# A minibinder against a cupin domain-containing protein

The starting design is a 78-residue minibinder that lays its strands, loops and a helix against a cupin domain-containing protein from Actinomycetota. All structures and binding effects described here are computed, with none measured.

Target sequence: MGVSVKKNYFNGLRGALEDIARDEFWPTTFISDPSAPPDVHWHACDVHGYVISGNSTILDGETGQWLSLSAGDKLIIPAGALHIEGESESTVVYVVATRDQLPFKEVFRLLPADDPQRPR

Starting design: MKQKIRQKQKVFPEIPEKGGFIPIEVSAEVELEKLSEEKYLIRVKVFDEEGNSKELEREADADESFSQVLNGLILEAL

Predicted structure:
Amino acid sequence: MGVSVKKNYFNGLRGALEDIARDEFWPTTFISDPSAPPDVHWHACDVHGYVISGNSTILDGETGQWLSLSAGDKLIIPAGALHIEGESESTVVYVVATRDQLPFKEVFRLLPADDPQRPR
Amino acid sequence: MKQKIRQKQKVFPEIPEKGGFIPIEVSAEVELEKLSEEKYLIRVKVFDEEGNSKELEREADADESFSQVLNGLILEAL
Repeated sequence: MGVSVKKNYFNGLRGALEDIARDEFWPTTFISDPSAPPDVHWHACDVHGYVISGNSTILDGETGQWLSLSAGDKLIIPAGALHIEGESESTVVYVVATRDQLPFKEVFRLLPADDPQRPR
Repeated sequence: MKQKIRQKQKVFPEIPEKGGFIPIEVSAEVELEKLSEEKYLIRVKVFDEEGNSKELEREADADESFSQVLNGLILEAL
């Protein structure tokens, strides 16, 4: 199962937090600085992203397709789904949510595509 | 190893229960440093409406909840 985007899914930060609560997820991090793209990776748990402002892209590592994200879009990254966050020329603000609160050791952990434990 | 996370505009303080989250807008800077495989250092600098700041830091075990520690520090600094 690969990454997907729900376009125009919520309105503003409060709308994002309401959806996170409705899903019984936890708002784990708030990201406001652009960063260099990582290598293709996956996470051990389901991750949801909510773009609050700005524009970004994500590469679906399963299909090779780039997906676009803008304010109000929700990104769904199932556990094990390969992806790469695209570069942004401007500030993008988004909230990352996970089903459970993540410990320090997991919150920024990126698992490599060749990890034999990646669910298929 | 040092990893730096910068949040310039808004953070989300602690939300007491999983059934609902109420955002409180706070101006803060956050730094995270990995001290070892088992320990992290987190530092927050919170700004009030006049531009004054308060800086707090805390060691955290690698197994502690990142968001709970972060929100607790931000709320303490307000």

The binder's Phe12, Phe21 and Pro23 cover a patch formed by the target's Leu13, Leu17, Ala21, Trp26 and Pro27. Nearby, binder Leu32, Tyr40, Ile42, Ala60, Phe66 and Val69 surround target Phe104. Binder residues 62, 64 and 66 make backbone hydrogen bonds along target residues 102 to 105, and binder Asp63 forms a salt bridge with target Lys105.

Each mutant is compared with the parent sequence, meaning the best design so far. Mutations always refer to the binder.

## The strands and the helix

Q: What does P16K, in the second strand, do?

A: The mutant is more likely to bind, by the model, and becomes the parent sequence. Pro16 has no steady contact, whereas Lys16 rests against target Trp26. Lysine's long chain may suit that ring, and removing proline may also favor the strand.

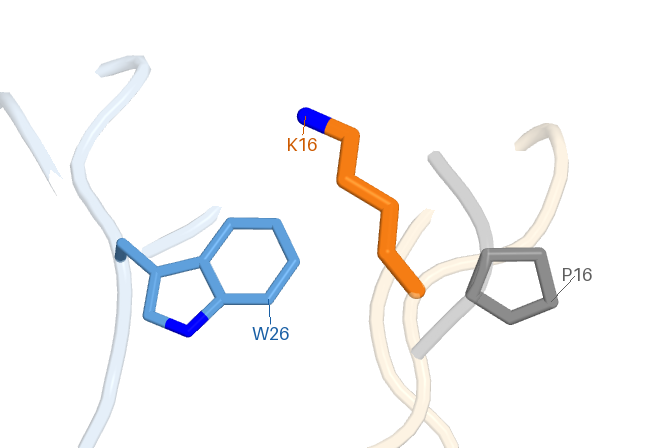
P16K beside target Trp26, with the old side chain gray, the new one orange and target residues blue. Throughout, dashed lines are the polar contacts of just the one model drawn; the description keeps to bonds found in a majority of the models.

Q: How do R6H and G20M, in the first and third strands, fare together?

A: The model finds binding about as likely, so the parent sequence stays. Histidine, like arginine, only grazes target Ile31 and Asp33. Gly20 brushes target Ala21, while Met20 finds no lasting partner.

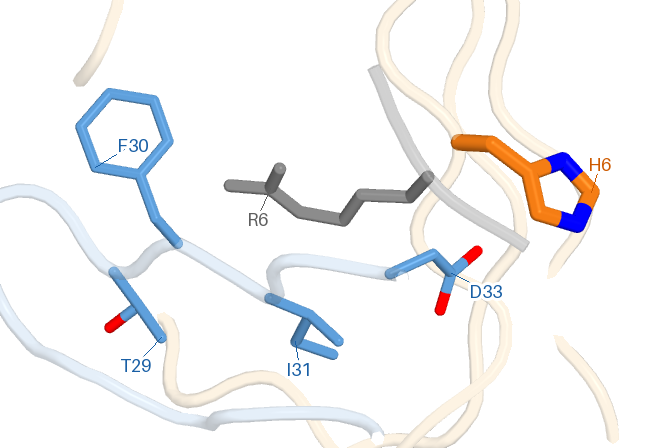
R6H near target Thr29, Phe30, Ile31 and Asp33.

Q: What follows from F66L, in the helix?

A: Binding is far less likely by the model, and the mutation is dropped. Binder Phe66 lies against target Thr28, Phe104, Val107 and Phe108; with leucine, the complex cannot be placed reliably. A smaller, non-aromatic side chain probably leaves this hydrophobic site underfilled.

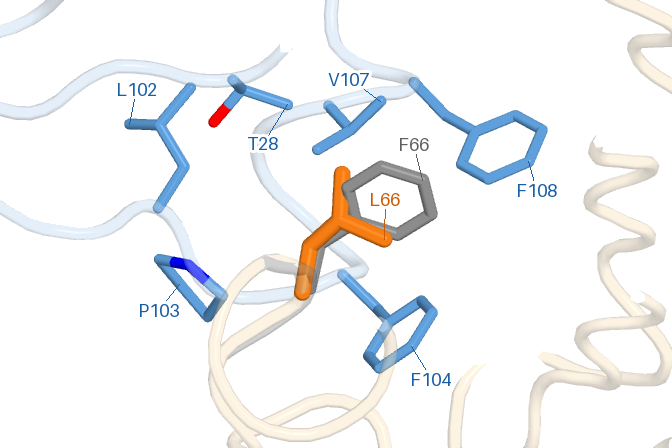
F66L among target Thr28, Leu102, Phe104, Val107 and Phe108.

Q: What about Q68E, further along the helix?

A: The predicted chance of binding hardly moves, and the parent sequence is kept. Glutamate still leans on target Gln101 but loses glutamine's hydrogen bond to it, suggesting that this bond matters little.

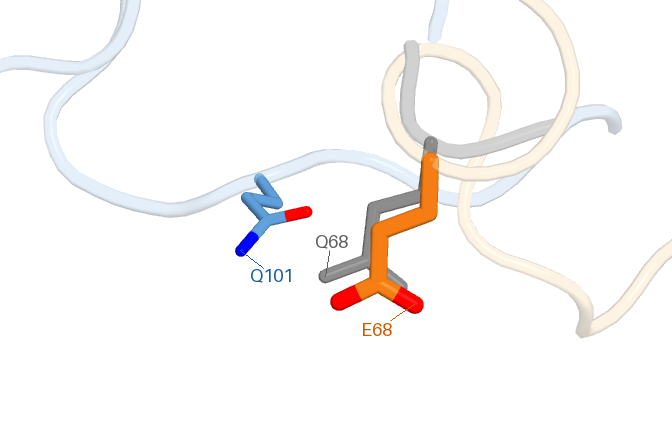
Q68E next to target Gln101.

Q: How does the model judge R6I with F21T, in the first and third strands?

A: This mutant is far less likely to bind and is discarded. Ile6 settles against target Ile31, but Thr21 loses the phenylalanine's hold on target Leu17, Ala21, Trp26 and Pro27, and the binder shifts. Uncovering that patch is a plausible cause, though neither mutation is tried alone.

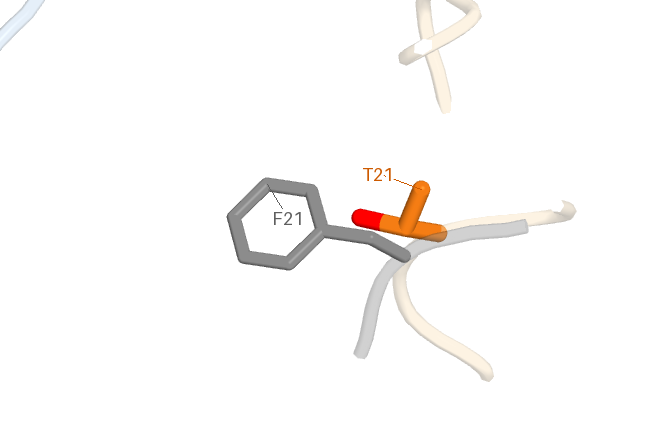
F21T, with the old binder laid onto the new pose and no target residue close enough to draw.

Q: What happens with F66Y and L70K, both in the helix?

A: The model rates the pair more likely to bind, and both carry forward. Tyr66 keeps the phenylalanine's contacts, including the backbone bond to target Leu102. Leu70 has no steady partner, while Lys70 donates a hydrogen bond to the backbone of target Thr29. Either mutation could supply the gain.

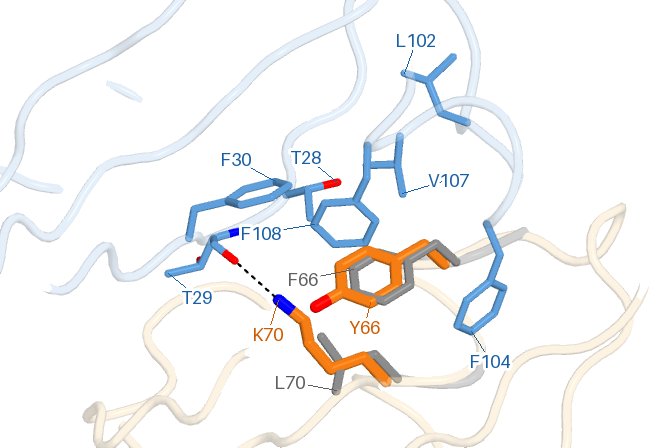
F66Y and L70K with target Thr28, Thr29, Leu102, Phe104, Val107 and Phe108.

## Around target Phe104

Q: What does E64W do in the loop before the helix?

A: It leaves the design far less likely to bind, by the model, and is rejected. Binder Glu64 touches target Phe104 and bonds to it backbone to backbone. The mutant has no dependable placement, perhaps because the bulky indole disturbs this close-fitting loop.

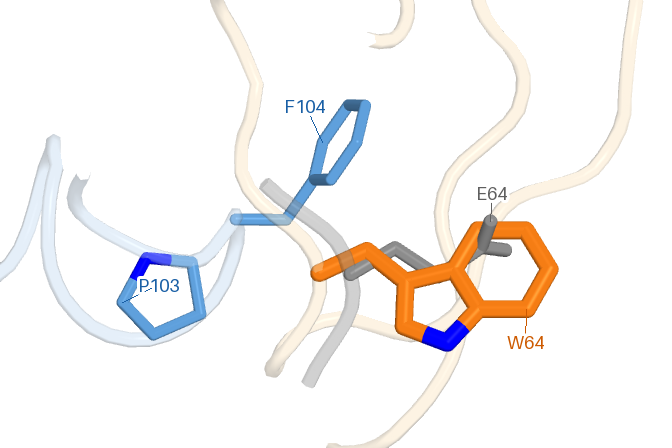
E64W laid onto the earlier pose, near target Pro103 and Phe104.

Q: How do I42K and D61A, in the fifth and sixth strands, turn out?

A: In the model, binding becomes much less likely, and neither is kept. Binder Ile42 presses on target Phe104, which Asp61 only skims. No convincing complex forms. Burying a lysine charge beside the ring could be costly, although D61A may contribute.

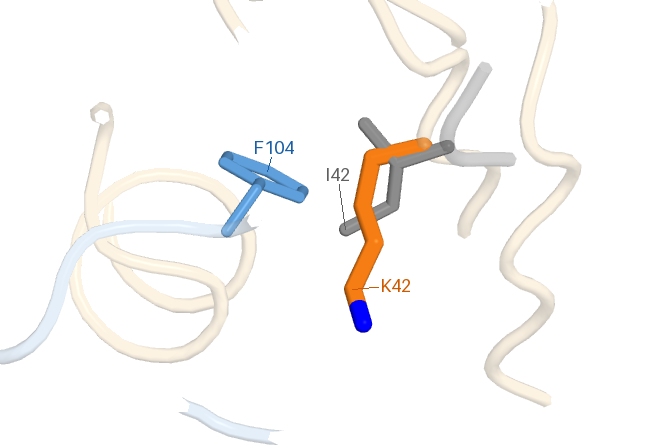
I42K laid onto the earlier pose, beside target Phe104.

Q: What is the effect of A62Y, in the loop before the helix?

A: The mutant is far less likely to bind, by the model, so Ala62 stays. This alanine sits against target Lys105 and makes backbone bonds with target Phe104 and Lys105. With tyrosine the binder's position is uncertain, suggesting too little room for a ring where the backbones meet.

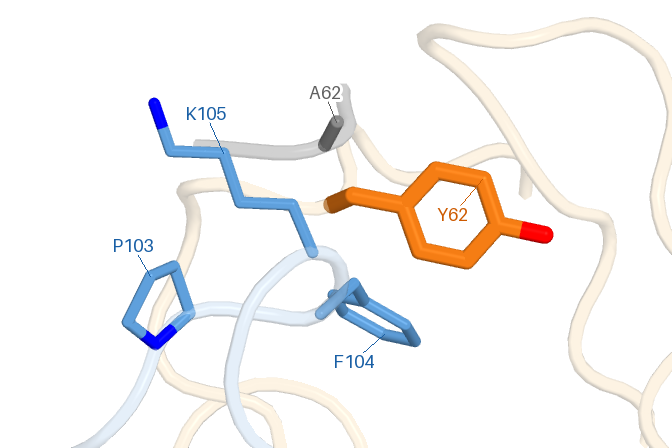
A62Y laid onto the earlier pose, with target Pro103, Phe104 and Lys105.

Q: What comes of V11A, in the first loop, with L32Y, in the fourth strand?

A: Modelled binding is about equally likely, and the parent sequence stands. Ala11 reaches target Leu13, where valine has no steady contact. Tyr32 keeps leucine's contact with target Phe108 but loses Phe104. The effects may be small or may cancel.

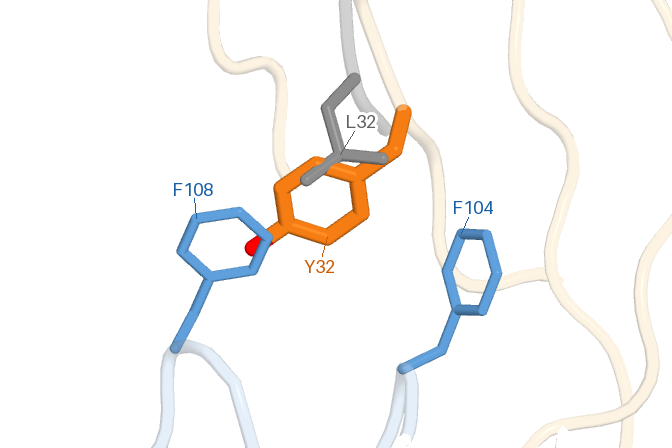
L32Y beside target Phe104 and Phe108.

## The first loop and neighboring strands

Q: How does Q9G, in the first loop, fare with E14F, in the second strand?

A: Together they make binding more likely, by the model, giving a new parent sequence. Position 9 stays marginal. Glu14 only grazes target Trp26, whereas Phe14 nestles among target Leu17, Pro27, Thr28 and Val95, a largely nonpolar surface that should suit a ring. Binder Phe12 also gains a backbone bond to target Thr29. This pair alone cannot assign the credit.

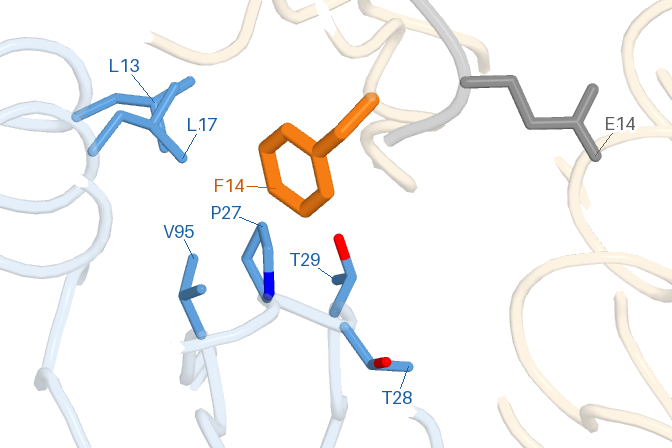
E14F, with the old binder laid onto the new pose, near target Leu17, Pro27, Thr28 and Val95.

Q: What does G9W do in that loop?

A: By the model, the mutant is less likely to bind, so Gly9 remains. Trp9 reaches target Phe30 and Phe108, well beyond glycine's faint touch on Ile31. However, binder Gln7, Val11 and Phe12 lose contact with target Phe30, Thr29 and Leu13, respectively. The large ring appears to displace its neighbors.

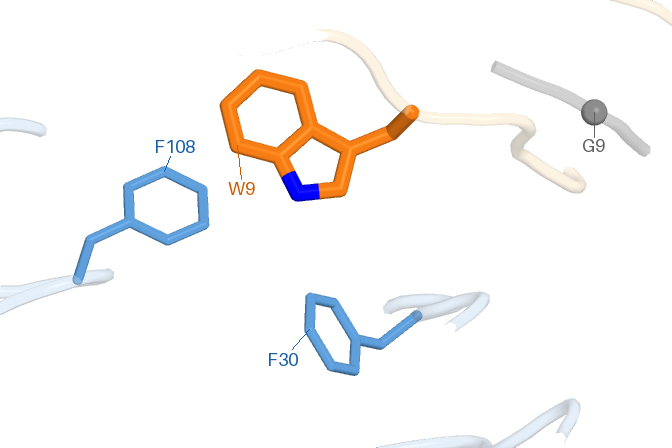
G9W, with the old binder laid onto the new pose, near target Phe30 and Phe108.

Q: And F21W, in the third strand?

A: The model sees no real change in the likelihood of binding, and the parent sequence holds. Tryptophan covers target Leu17, Ala21, Trp26 and Pro27 just as phenylalanine does, so either ring seems to serve.

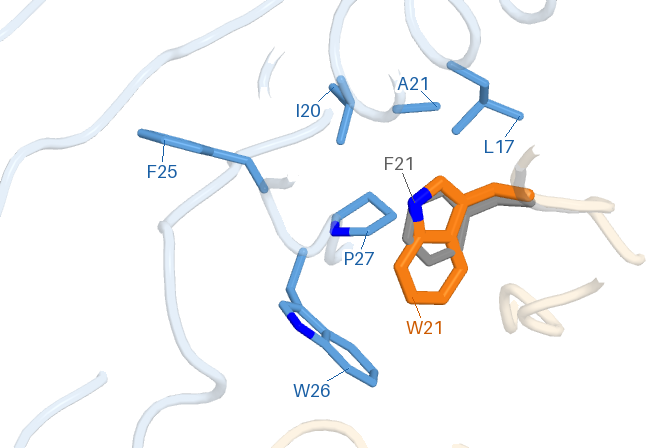
F21W against target Leu17, Ala21, Trp26 and Pro27.

## Across both hydrophobic patches

Q: What results from L32R, in the fourth strand, with Y66R, in the helix?

A: The mutant is much less likely to bind, by the model, and is set aside. Binder Leu32 and Tyr66 both contact target Phe104 and Phe108, and with arginines no reliable arrangement emerges. Charge probably suits this greasy site poorly, but the two effects cannot be separated.

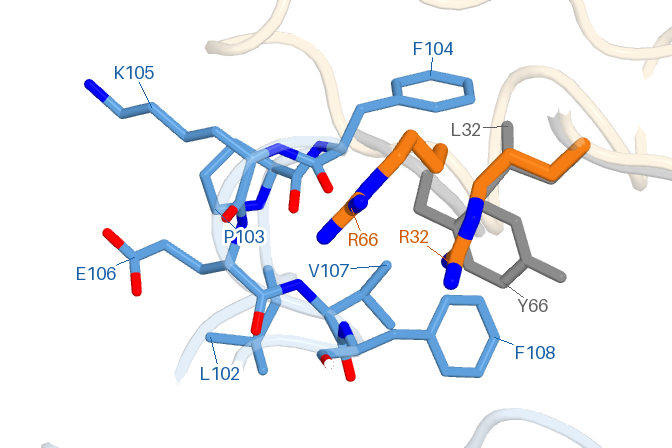
Y66R and L32R laid onto the earlier pose, near target Phe104, Val107 and Phe108.

Q: What happens when F14E restores glutamate to the second strand?

A: Predicted binding is less likely, so Phe14 is retained. Glutamate touches target Pro27 and Thr28 but loses the hydrophobic Leu17 and Val95. This single reversal supports a contribution from Phe14 to the earlier gain.

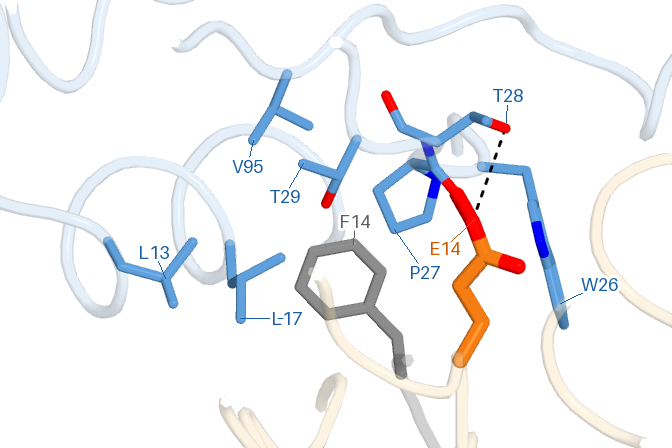
F14E among target Leu17, Pro27, Thr28 and Val95.

Q: How do Y66R and Q68R behave together in the helix?

A: The model makes this mutant far less likely to bind, and it goes no further. Arg66 keeps the backbone bond to target Leu102 and still meets Phe104 and Val107, but loses Phe108. Arg68 gives up the hydrogen bond to target Gln101, and binder Ser67 loses its bond to target Trp26. Since Q68E is tolerated and F66L is not, position 66 is the likelier cause.

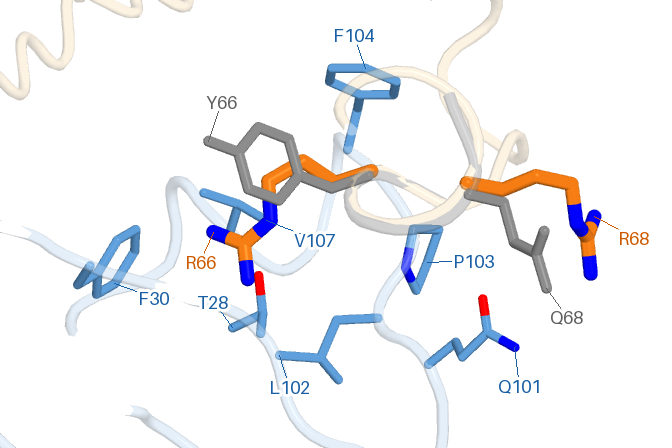
Y66R and Q68R with target Gln101, Leu102, Phe104 and Val107.

Q: What do V11N, F21W and E29D do, in the first loop and the third and fourth strands?

A: This mutant is more likely to bind, by the model, and all three enter the parent sequence. Asn11 hydrogen-bonds to target Thr29, which valine only rests against. Trp21 keeps the same partners, and binder position 29 still has no steady contact. Elsewhere, binder Phe14 and Lys70 gain contacts with target Thr29, while Phe12 loses its bond there and Lys16 leaves target Trp26. F21W alone is neutral, so Asn11 is a plausible but unproven source of the gain.

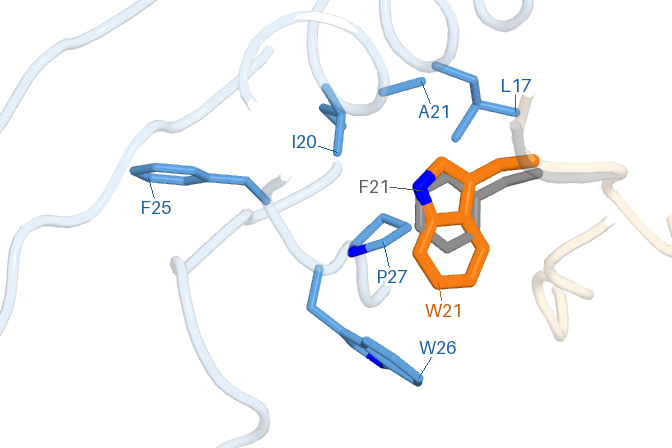
F21W with target Leu17, Ala21, Trp26 and Pro27.

Q: What is the outcome of W21I, in the third strand, with V69Y, in the helix?

A: Binding is far less likely in the model, and both are discarded. Ile21 retains target Trp26 and Pro27 but no longer reaches Leu17 or Ala21, and binder Asn11 loses its bond to target Thr29. Tyr69 contacts target Phe104, as valine does. Thinner coverage at 21, crowding at 69, or both could be responsible.

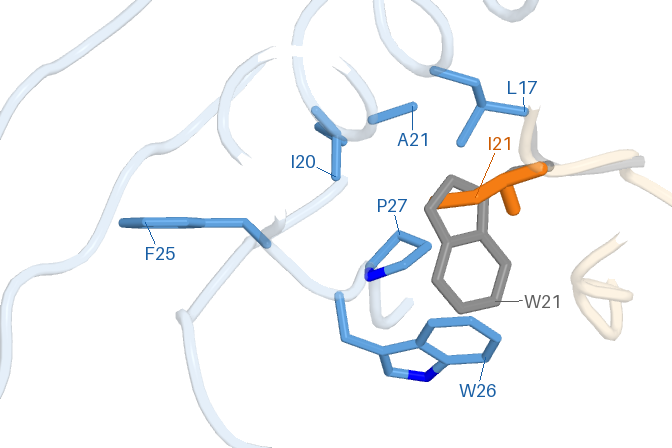
W21I near target Leu17, Ala21, Trp26 and Pro27.

## The whole interface

The best design overall carries P16K, F66Y, L70K, Q9G, E14F, V11N, F21W and E29D. By the model, it is far more likely to bind than the starting design, and its interface is predicted with confidence.

Final design: MKQKIRQKGKNFPFIKEKGGWIPIEVSADVELEKLSEEKYLIRVKVFDEEGNSKELEREADADESYSQVKNGLILEAL

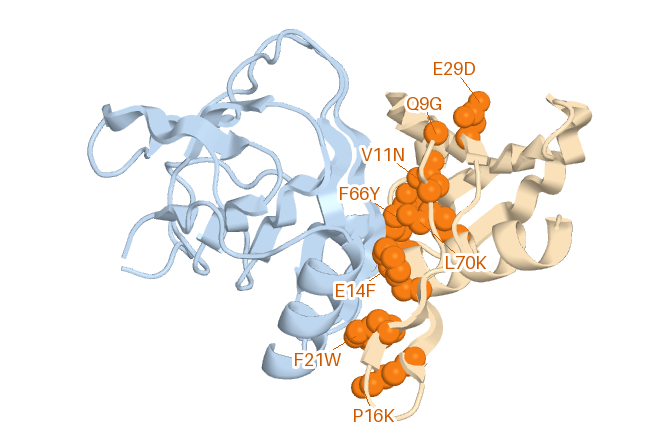
The final complex, with the target pale blue, the binder pale orange and side chains that differ from the start as orange spheres.

The predictions favor a hydrophobic enclosure for target Phe104 and Phe108, with phenylalanine or tyrosine at binder position 66, supported by Leu32, Ile42 and Val69. They also favor keeping Ala62 and Glu64, whose backbones pair with the target's.

On the patch around target Leu17 and Pro27, the preferred binder residues are phenylalanine at 14 and either phenylalanine or tryptophan at 21. Hydrogen-bonding side chains at 11 and 70 appear to suit target Thr29, though neither is tested alone. Lysine is favored over proline at 16.

The predictions argue against large rings at binder positions 9, 62 and 64, leucine at 66 and glutamate at 14. With less certainty, because these come only in pairs, they also discourage positive charge at 32, 42 or 66 and smaller, non-aromatic side chains at 21.